User: Which surface of the target does this binder cover? The target is an Lrp/AsnC family transcriptional regulator from Actinomycetes, and its partner is a 63-residue minibinder.

Target: MAEAPRKLDQLDVLLIKALAENPRTGFLELSRVTGVSRATVQSRVQRLEASGVITGHGPNIDLPAAGYPVLAFVSLQIAQGDLAQIATELARIPDVLEAYGTTGASDVLCRVAATSHEGLQRTLLRINEIPAVVRSTSVMALSEVVAPRYLSLLEAVQRPRPTRVPKSSLDAPGNRSNDEREGRYSDT

Starting binder: PSEAERIVNGMIASVRDVGMGVMRISAATGSPDIKREGKRILRAALDILDVLEDRRARIRAAQ

Predicted complex (target, then binder):
């Protein structure tokens, strides 16, 4: 079991970025691009793995190129709310790539891939055969607008934001007329 | 595709259409008995599709 998560610092994000761009990058090259010793690189990567931040070093896979051009999202309403039972049944269906318990009118949302529309229909039959599934609805993904990614999130946390302290939100509640007279509040 | 493959493809499409119809009936009814009956039919359709898809693979391998 990994320890409680720590916040990622700038070195962590640089290492993750380098590994995401070239998973075969060795510790020497990582040391060179980050500016820290090989020992520090090794220690940090091992920590990221042990804490569960890095879950693996596998290749990135393009499903259409791998023969799975059909992608759909399937929403399920389930009987009795037995999430553990439905999780077991869904895990047995290889075409179900991931599934989440959700809020709202539906109970589970699945991401499903198939070799063809006929294959997708076959998978829908299999999902609906599960006794706990009361209703399913699906939508086809027509195009990928944003590819799956994590790095943009991690880099945004590391980027300095424009200074807003002390900006207008730090001023005492004031008369708008004062702001209109070009009075800029001091930043601290 | 061979004649044998065309026949198997048609059978697969027909069984799949039965399954899709069962899904629509089950969604349209509130009857638990009809839904349970639908699940049994879906199971049978899936079993038949497994056999037909295996046969199609063997036909393709023999070509």
């Amino acid at each position: 079991m990994a320890e409680a998560p720590r916040k990622l610092d700038q070195l962590d994000v640089l290492l993750i970025k380098a590994l995401a761009e070239n998973p075969r990058t060795g510790f020497l090259e990582l040391s060179r691009v980050t500016g820290v010793s090989r020992a520090t690189v090794q220690s940090r990567v091992q920590r990221l793995e042990a804490s569960g931040v890095i879950t693996g070093h596998g290749p990135n896979i393009d499903l259409p190129a791998a023969g799975y051009p059909v992608l759909a999202f399937v929403s399920l309403q389930i009987a009795q709310g037995d999430l553990a039972q439905i999780a077991t049944e869904l895990a047995r269906i290889p075409d179900v790539l991931e599934a989440y318990g959700t809020t709202g009118a539906s109970d589970v949302l699945c991401r499903v891939a198939a070799t063809s529309h006929e294959g997708l229909q076959r998978t829908l039959l299999r999902i609906n055969e599960i006794p706990a599934v009361v209703r399913s609805t699906s939508v086809m993904a027509l195009s990928e607008v944003v590819a799956p990614r994590y790095l943009s999130l991690l880099e945004a946390v590391q980027r300095p934001r424009p200074t807003r302290v002390p900006k207008s939100s730090l001023d005492a509640p004031g008369n708008r007329s004062n702001d209109e007279r070009e009075g800029r509040y001091s930043d601290t | 595709p061979s004649e044998a493959e065309r026949i198997v493809n048609g059978m697969i499409a027909s069984v799949r259409d039965v399954g899709m119809g069962v899904m629509r009936i089950s969604a349209a009814t509130g009857s638990p008995d009809i839904k349970r009956e639908g699940k049994r039919i879906l199971r049978a359709a899936l079993d038949i599709l497994d056999v037909l898809e295996d046969r199609r693979a063997r036909i393709r391998a023999a070509q």

Reply: The binder's two helices cover a target helix spanning Glu118 to Glu129 and reach toward the loop and strand beyond it. This surface offers two leucines, Leu124 and Leu125, among polar and charged residues. All structures and binding effects here are computed rather than measured.

User: Would the binder's Lys39Asp variant bind better or worse than the starting design?

Reply: Far worse, by prediction. On the binder's second helix, Lys39 hydrogen-bonds to the target backbone at Asn128, Ile130 and Val133. With aspartate, no reliable binding arrangement emerges. Lysine's positive tip suits the carbonyl oxygens exposed where a helix ends, whereas a carboxylate probably repels them.

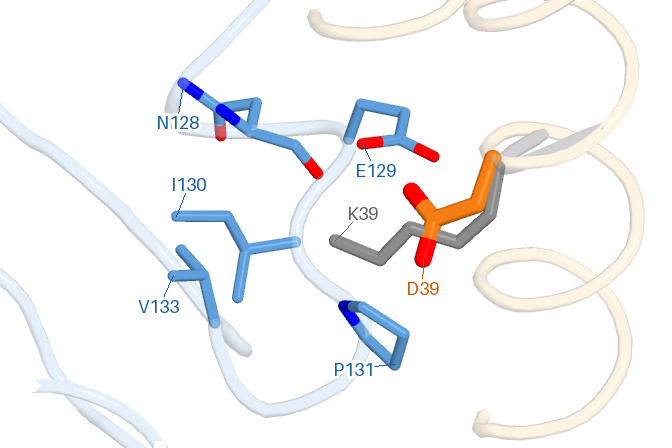
Lys39Asp is overlaid on the earlier pose, with the old side chain gray, the new one orange, and target Asn128, Glu129, Ile130, Pro131 and Val133 blue. The close-ups each come from a single predicted structure, whose polar contacts are dashed; the description keeps to bonds found in a majority of the models.

User: Should I expect Lys39Thr to leave binding intact, or change it?

Reply: Expect a large change for the worse. The binder cannot be placed with confidence. Threonine is neutral and can donate a hydrogen bond, but it is probably too short to reach the target backbone as lysine does.

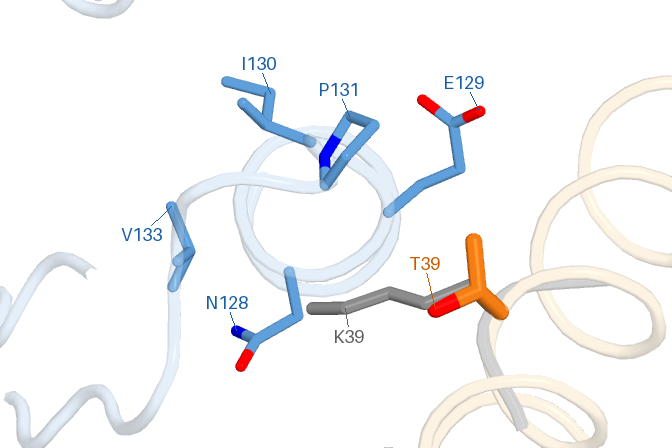
Lys39Thr is superimposed on the earlier pose beside target Asn128, Ile130 and Val133.

User: How would binding shift if the binder took on Ala27Asn?

Reply: It is predicted to strengthen. Ala27, on the binder's first helix, has no steady target contact. Asn27 rests against target Arg135, hydrogen-bonds to it through the binder's backbone, and also bonds to the backbone of target Ser136. Extending the interface onto this strand plausibly explains the gain. This becomes the working design, the base for further substitutions.

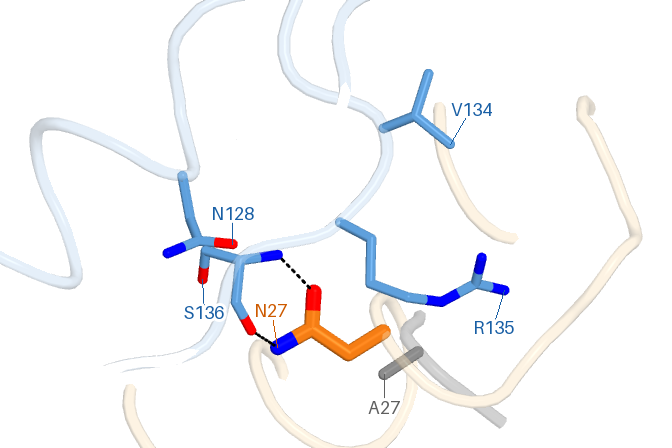
Ala27Asn appears with target Asn128, Val134, Arg135 and Ser136.

User: I'm curious whether Met20Glu leaves the target bound more firmly than the working design does.

Reply: No, less firmly, according to the prediction. Met20, on the binder's first helix, lies against target Gln121 and Leu125. Glutamate hydrogen-bonds to Gln121 but gives up the Leu125 contact, which suggests that the polar bond does not repay the lost hydrophobic cover.

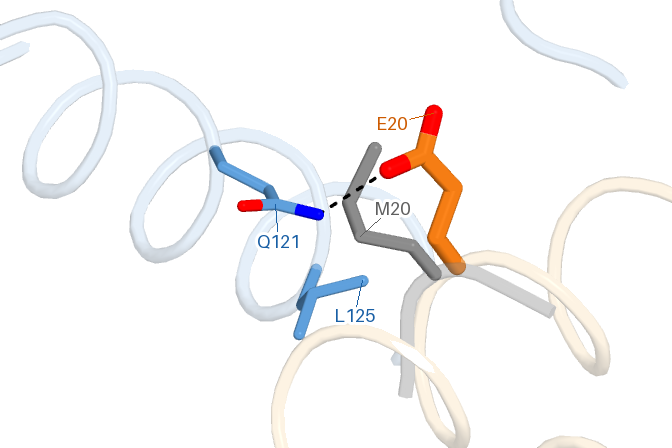
Met20Glu is shown beside target Gln121 and Leu125.

User: Does Asn27Glu make the binder less effective?

Reply: Yes, predicted binding is far weaker. Glutamate only grazes target Arg135, and the hydrogen bonds to Arg135 and Ser136 disappear. An opposite charge nearby does not guarantee a salt bridge, and glutamate's side chain lacks asparagine's ability to donate hydrogen bonds.

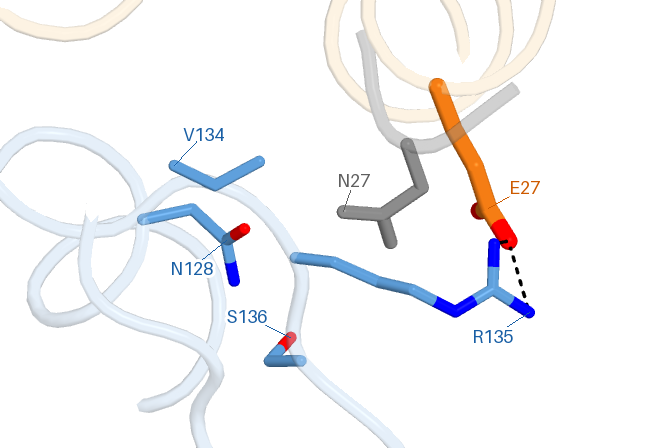
Asn27Glu is drawn with target Asn128, Val134, Arg135 and Ser136.

User: Would the Lys39Ile design bind better or worse than the working design?

Reply: It is predicted to bind far worse, and its position on the target is uncertain. Binder Lys39 leans against the target loop as well as bonding to its backbone. Isoleucine offers only hydrocarbon, which apparently cannot replace that long, charged side chain.

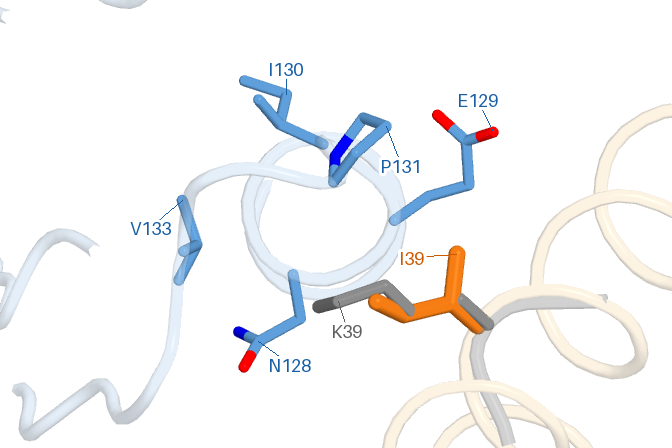
Lys39Ile is laid onto the earlier pose near target Asn128, Ile130, Pro131 and Val133.

User: Should I expect Asp50Glu to preserve binding, or change it?

Reply: The computed change is for the worse. In the working design, Asp50 on the second helix only brushes target Arg122, and the longer glutamate does the same. Binder Asn27 even gains a hydrogen bond to target Asn128, so the contacts do not explain the decline.

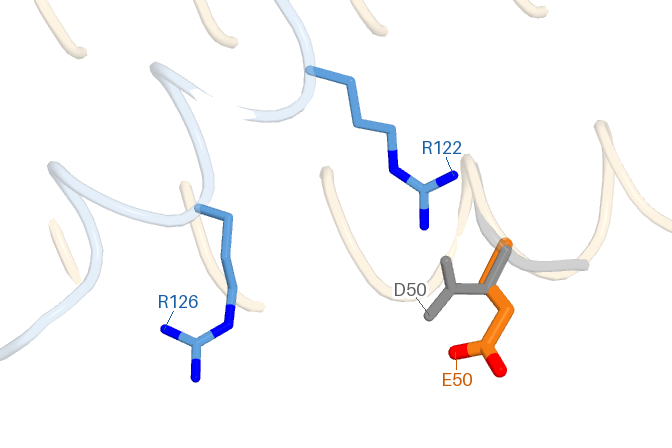
Asp50Glu appears alongside target Arg122 and Arg126.

User: How would binding shift with Leu42His?

Reply: It is expected to weaken sharply. Leu42, on the binder's second helix, sits against target Asn128 and Glu129, while histidine yields no dependable complex. Even polar residues offer carbon surface for a leucine to cover, and a flat, polar ring may fit that space poorly.

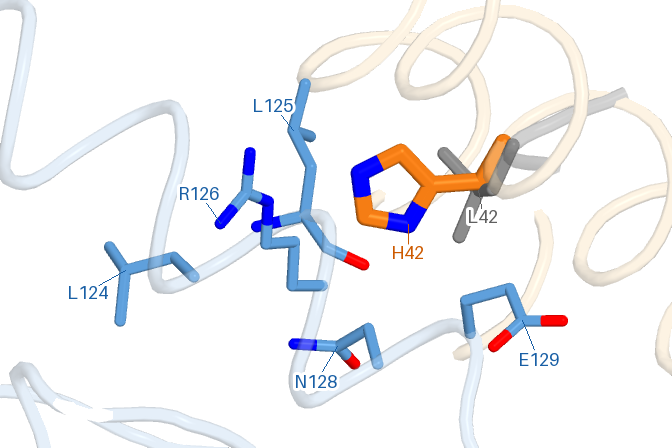
Leu42His is overlaid on the earlier pose among target Leu124, Leu125, Arg126, Asn128 and Glu129.

User: I wonder whether Leu42Glu holds the target more firmly than the working design does.

Reply: No, the predicted hold is much weaker. Leucine's fit against the target helix gives way to an uncertain placement. Glutamate would bring a negative charge beside target Glu129, so repulsion and the cost of burying a charge are both plausible causes.

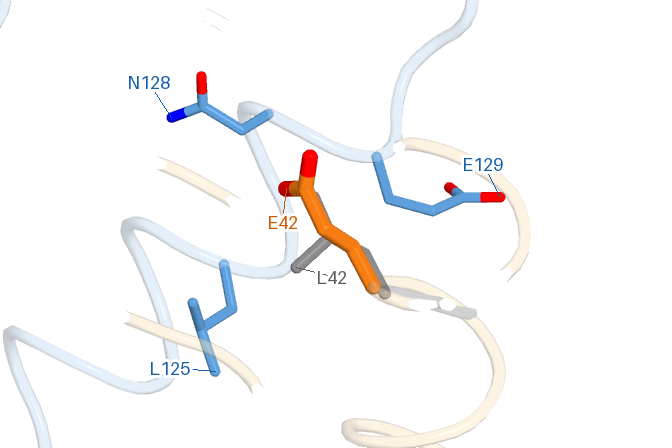
Leu42Glu is set on the earlier pose with target Leu125, Asn128 and Glu129.

User: Does Met23Ile render the binder less effective?

Reply: No, it is predicted to be far more effective. Both side chains, on the binder's first helix, contact target Leu124, Leu125 and Asn128, so the contacts alone do not account for the gain. The branched, less flexible isoleucine may settle onto this patch with a smaller loss of freedom. The working design now carries Ile23 and Asn27.

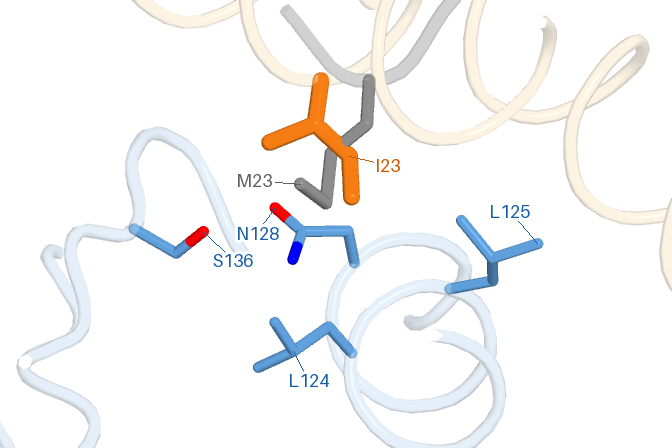
Met23Ile is shown with target Leu124, Leu125, Asn128 and Ser136.

User: Would Asn27Tyr bind better or worse than this working design?

Reply: Worse, in the prediction. Tyrosine still lies against target Arg135 but loses asparagine's hydrogen bonds. Elsewhere, binder Ile23 loses contact with target Leu124, and binder Lys35 loses a hydrogen bond to the backbone of target Val134. The bulky ring may nudge the binder out of position.

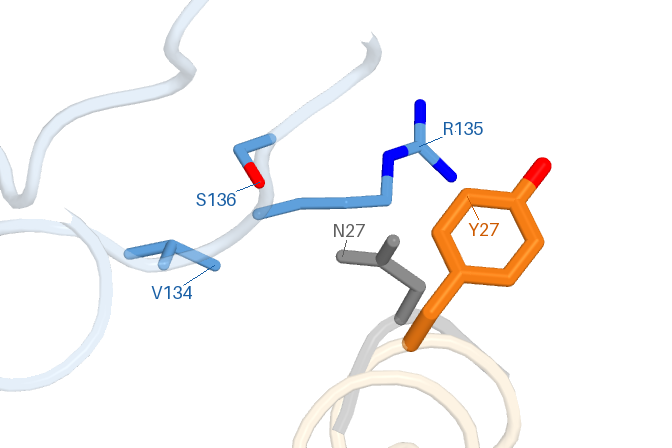
Asn27Tyr is drawn beside target Val134, Arg135 and Ser136.

User: Should I expect binding to stay the same with Gly19Glu, or change?

Reply: Expect it to become far worse. Gly19, on the binder's first helix, makes only glancing contact with target Leu125, and the glutamate design has no trustworthy placement. Having no side chain probably lets the helices approach closely, whereas glutamate would crowd a hydrophobic residue with a charge.

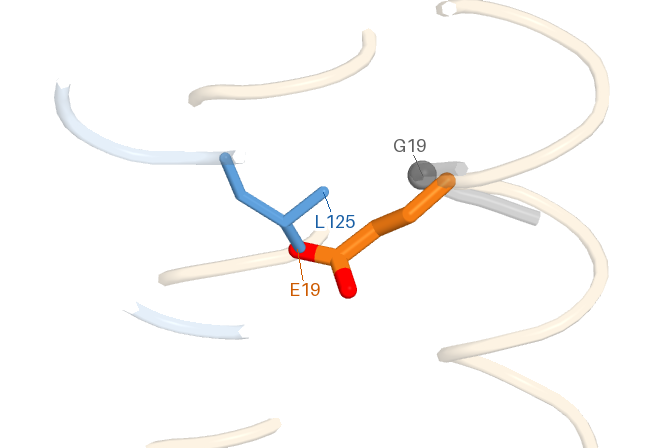
Gly19Glu is superimposed on the earlier pose next to target Leu125.

User: How would binding respond to Asn27Leu?

Reply: Modelled binding weakens greatly. Leucine touches target Arg135 and Thr137 but makes none of asparagine's hydrogen bonds. Binder Lys35 also loses its bond to target Val134, and binder Lys39 no longer nestles against target Ile130. Leucine is close to asparagine in size, so the amide's chemistry seems to matter.

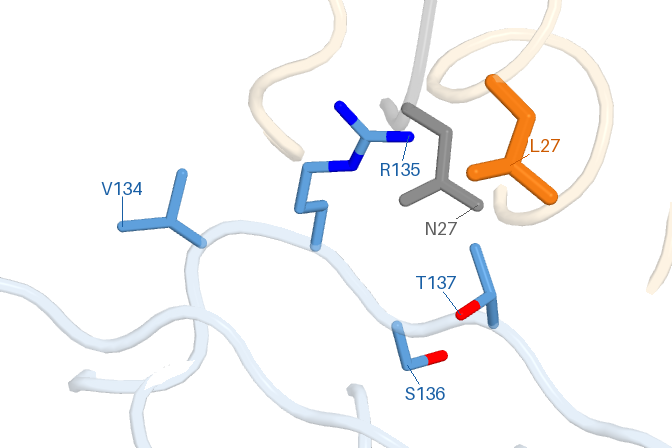
Asn27Leu appears with target Val134, Arg135, Ser136 and Thr137.

User: I'm curious whether Gly19Ser gives a firmer hold than the working design.

Reply: No, the predicted hold is less firm. Serine makes fuller contact with target Leu125 than glycine does, but binder Met20 loses its contact with that leucine, and binder Asn27 loses its backbone hydrogen bond to target Arg135. Even a small side chain seems to act as a wedge here.

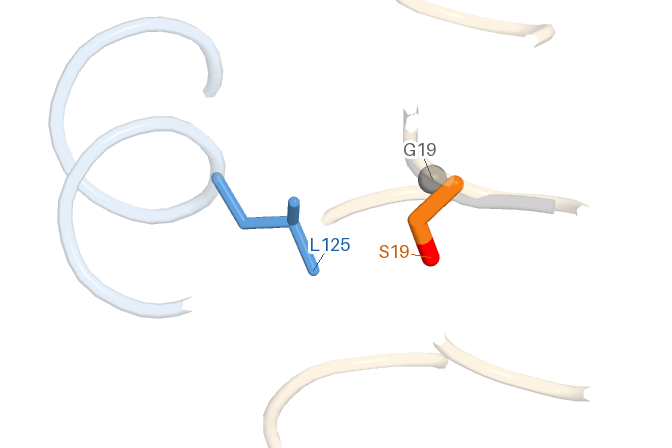
Gly19Ser is shown beside target Leu125.

User: Does Leu42Arg make the binder less effective?

Reply: Yes, far less effective, as computed. Leucine lies against target Asn128 and Glu129, but with arginine no convincing complex emerges, although its charge could complement Glu129. Since histidine, glutamate and arginine all fare badly, the likely requirement is a nonpolar side chain of suitable shape.

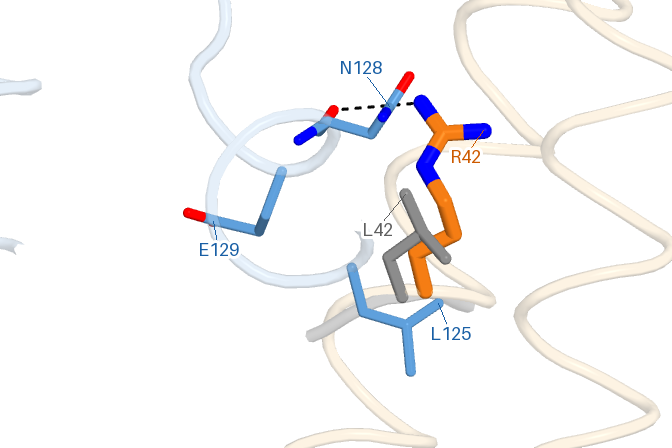
Leu42Arg is laid onto the earlier pose near target Leu125, Asn128 and Glu129.

User: Would Arg16Leu bind better or worse than the working design?

Reply: Better, by prediction. Arg16, on the binder's first helix, rests against target Glu118 and Gln121. Leucine keeps both contacts and adds target Arg122. It probably covers the carbon portions of these side chains while removing a positive charge near that arginine. The working design takes on Leu16.

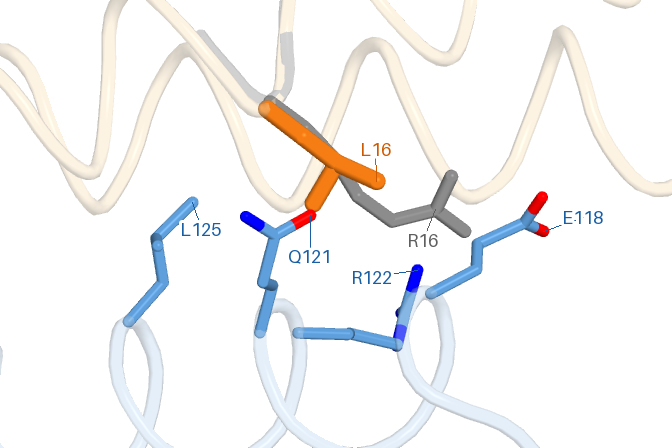
Arg16Leu is drawn with target Glu118, Gln121, Arg122 and Leu125.

User: Which design ranks highest overall, and what does this target want from a binder?

Reply: The design combining Arg16Leu, Met23Ile and Ala27Asn ranks highest, with a confidently modelled interface and far better predicted binding than the start.

Final binder: PSEAERIVNGMIASVLDVGMGVIRISNATGSPDIKREGKRILRAALDILDVLEDRRARIRAAQ

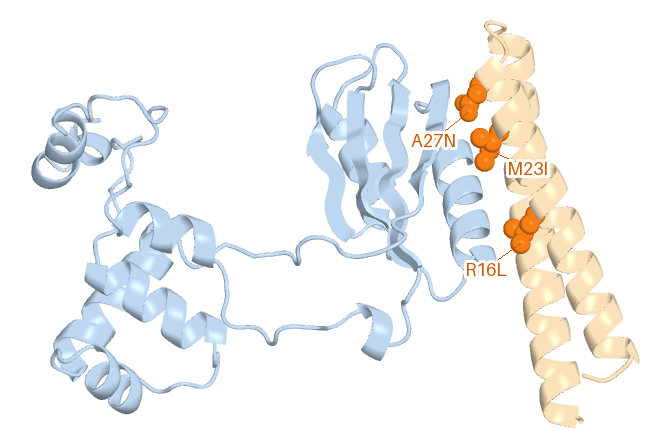
The whole final complex shows the target in pale blue and the binder in pale orange, with side chains that differ from the start as orange spheres.

The predictions favor a close-fitting nonpolar center. Binder Met20 and Ile23 cover target Leu124 and Leu125, binder Leu42 and Leu46 meet Leu125 from the second helix, and binder Leu16 extends the cover toward target Glu118. Binder Gly19 appears to leave room for this fit.

Along the target's loop and strand, they favor hydrogen bonds to the backbone, supplied by a long, positive lysine at binder position 39 and a compact asparagine at 27, with binder Lys35 alongside.

Salt bridges line the modelled rim: binder Arg43 pairs with target Glu129, binder Asp50 and Glu53 with target Arg122, and binder Arg56 with target Glu118. Their importance is less clear, since only position 50 is varied, and there aspartate ranks above glutamate.

On the binder, the predictions argue against shorter residues lacking the positive charge at 39, polar or charged residues at 42, glutamate at 20, added bulk at 19, and trading the amide at 27 for an acid, an aromatic ring or plain hydrocarbon.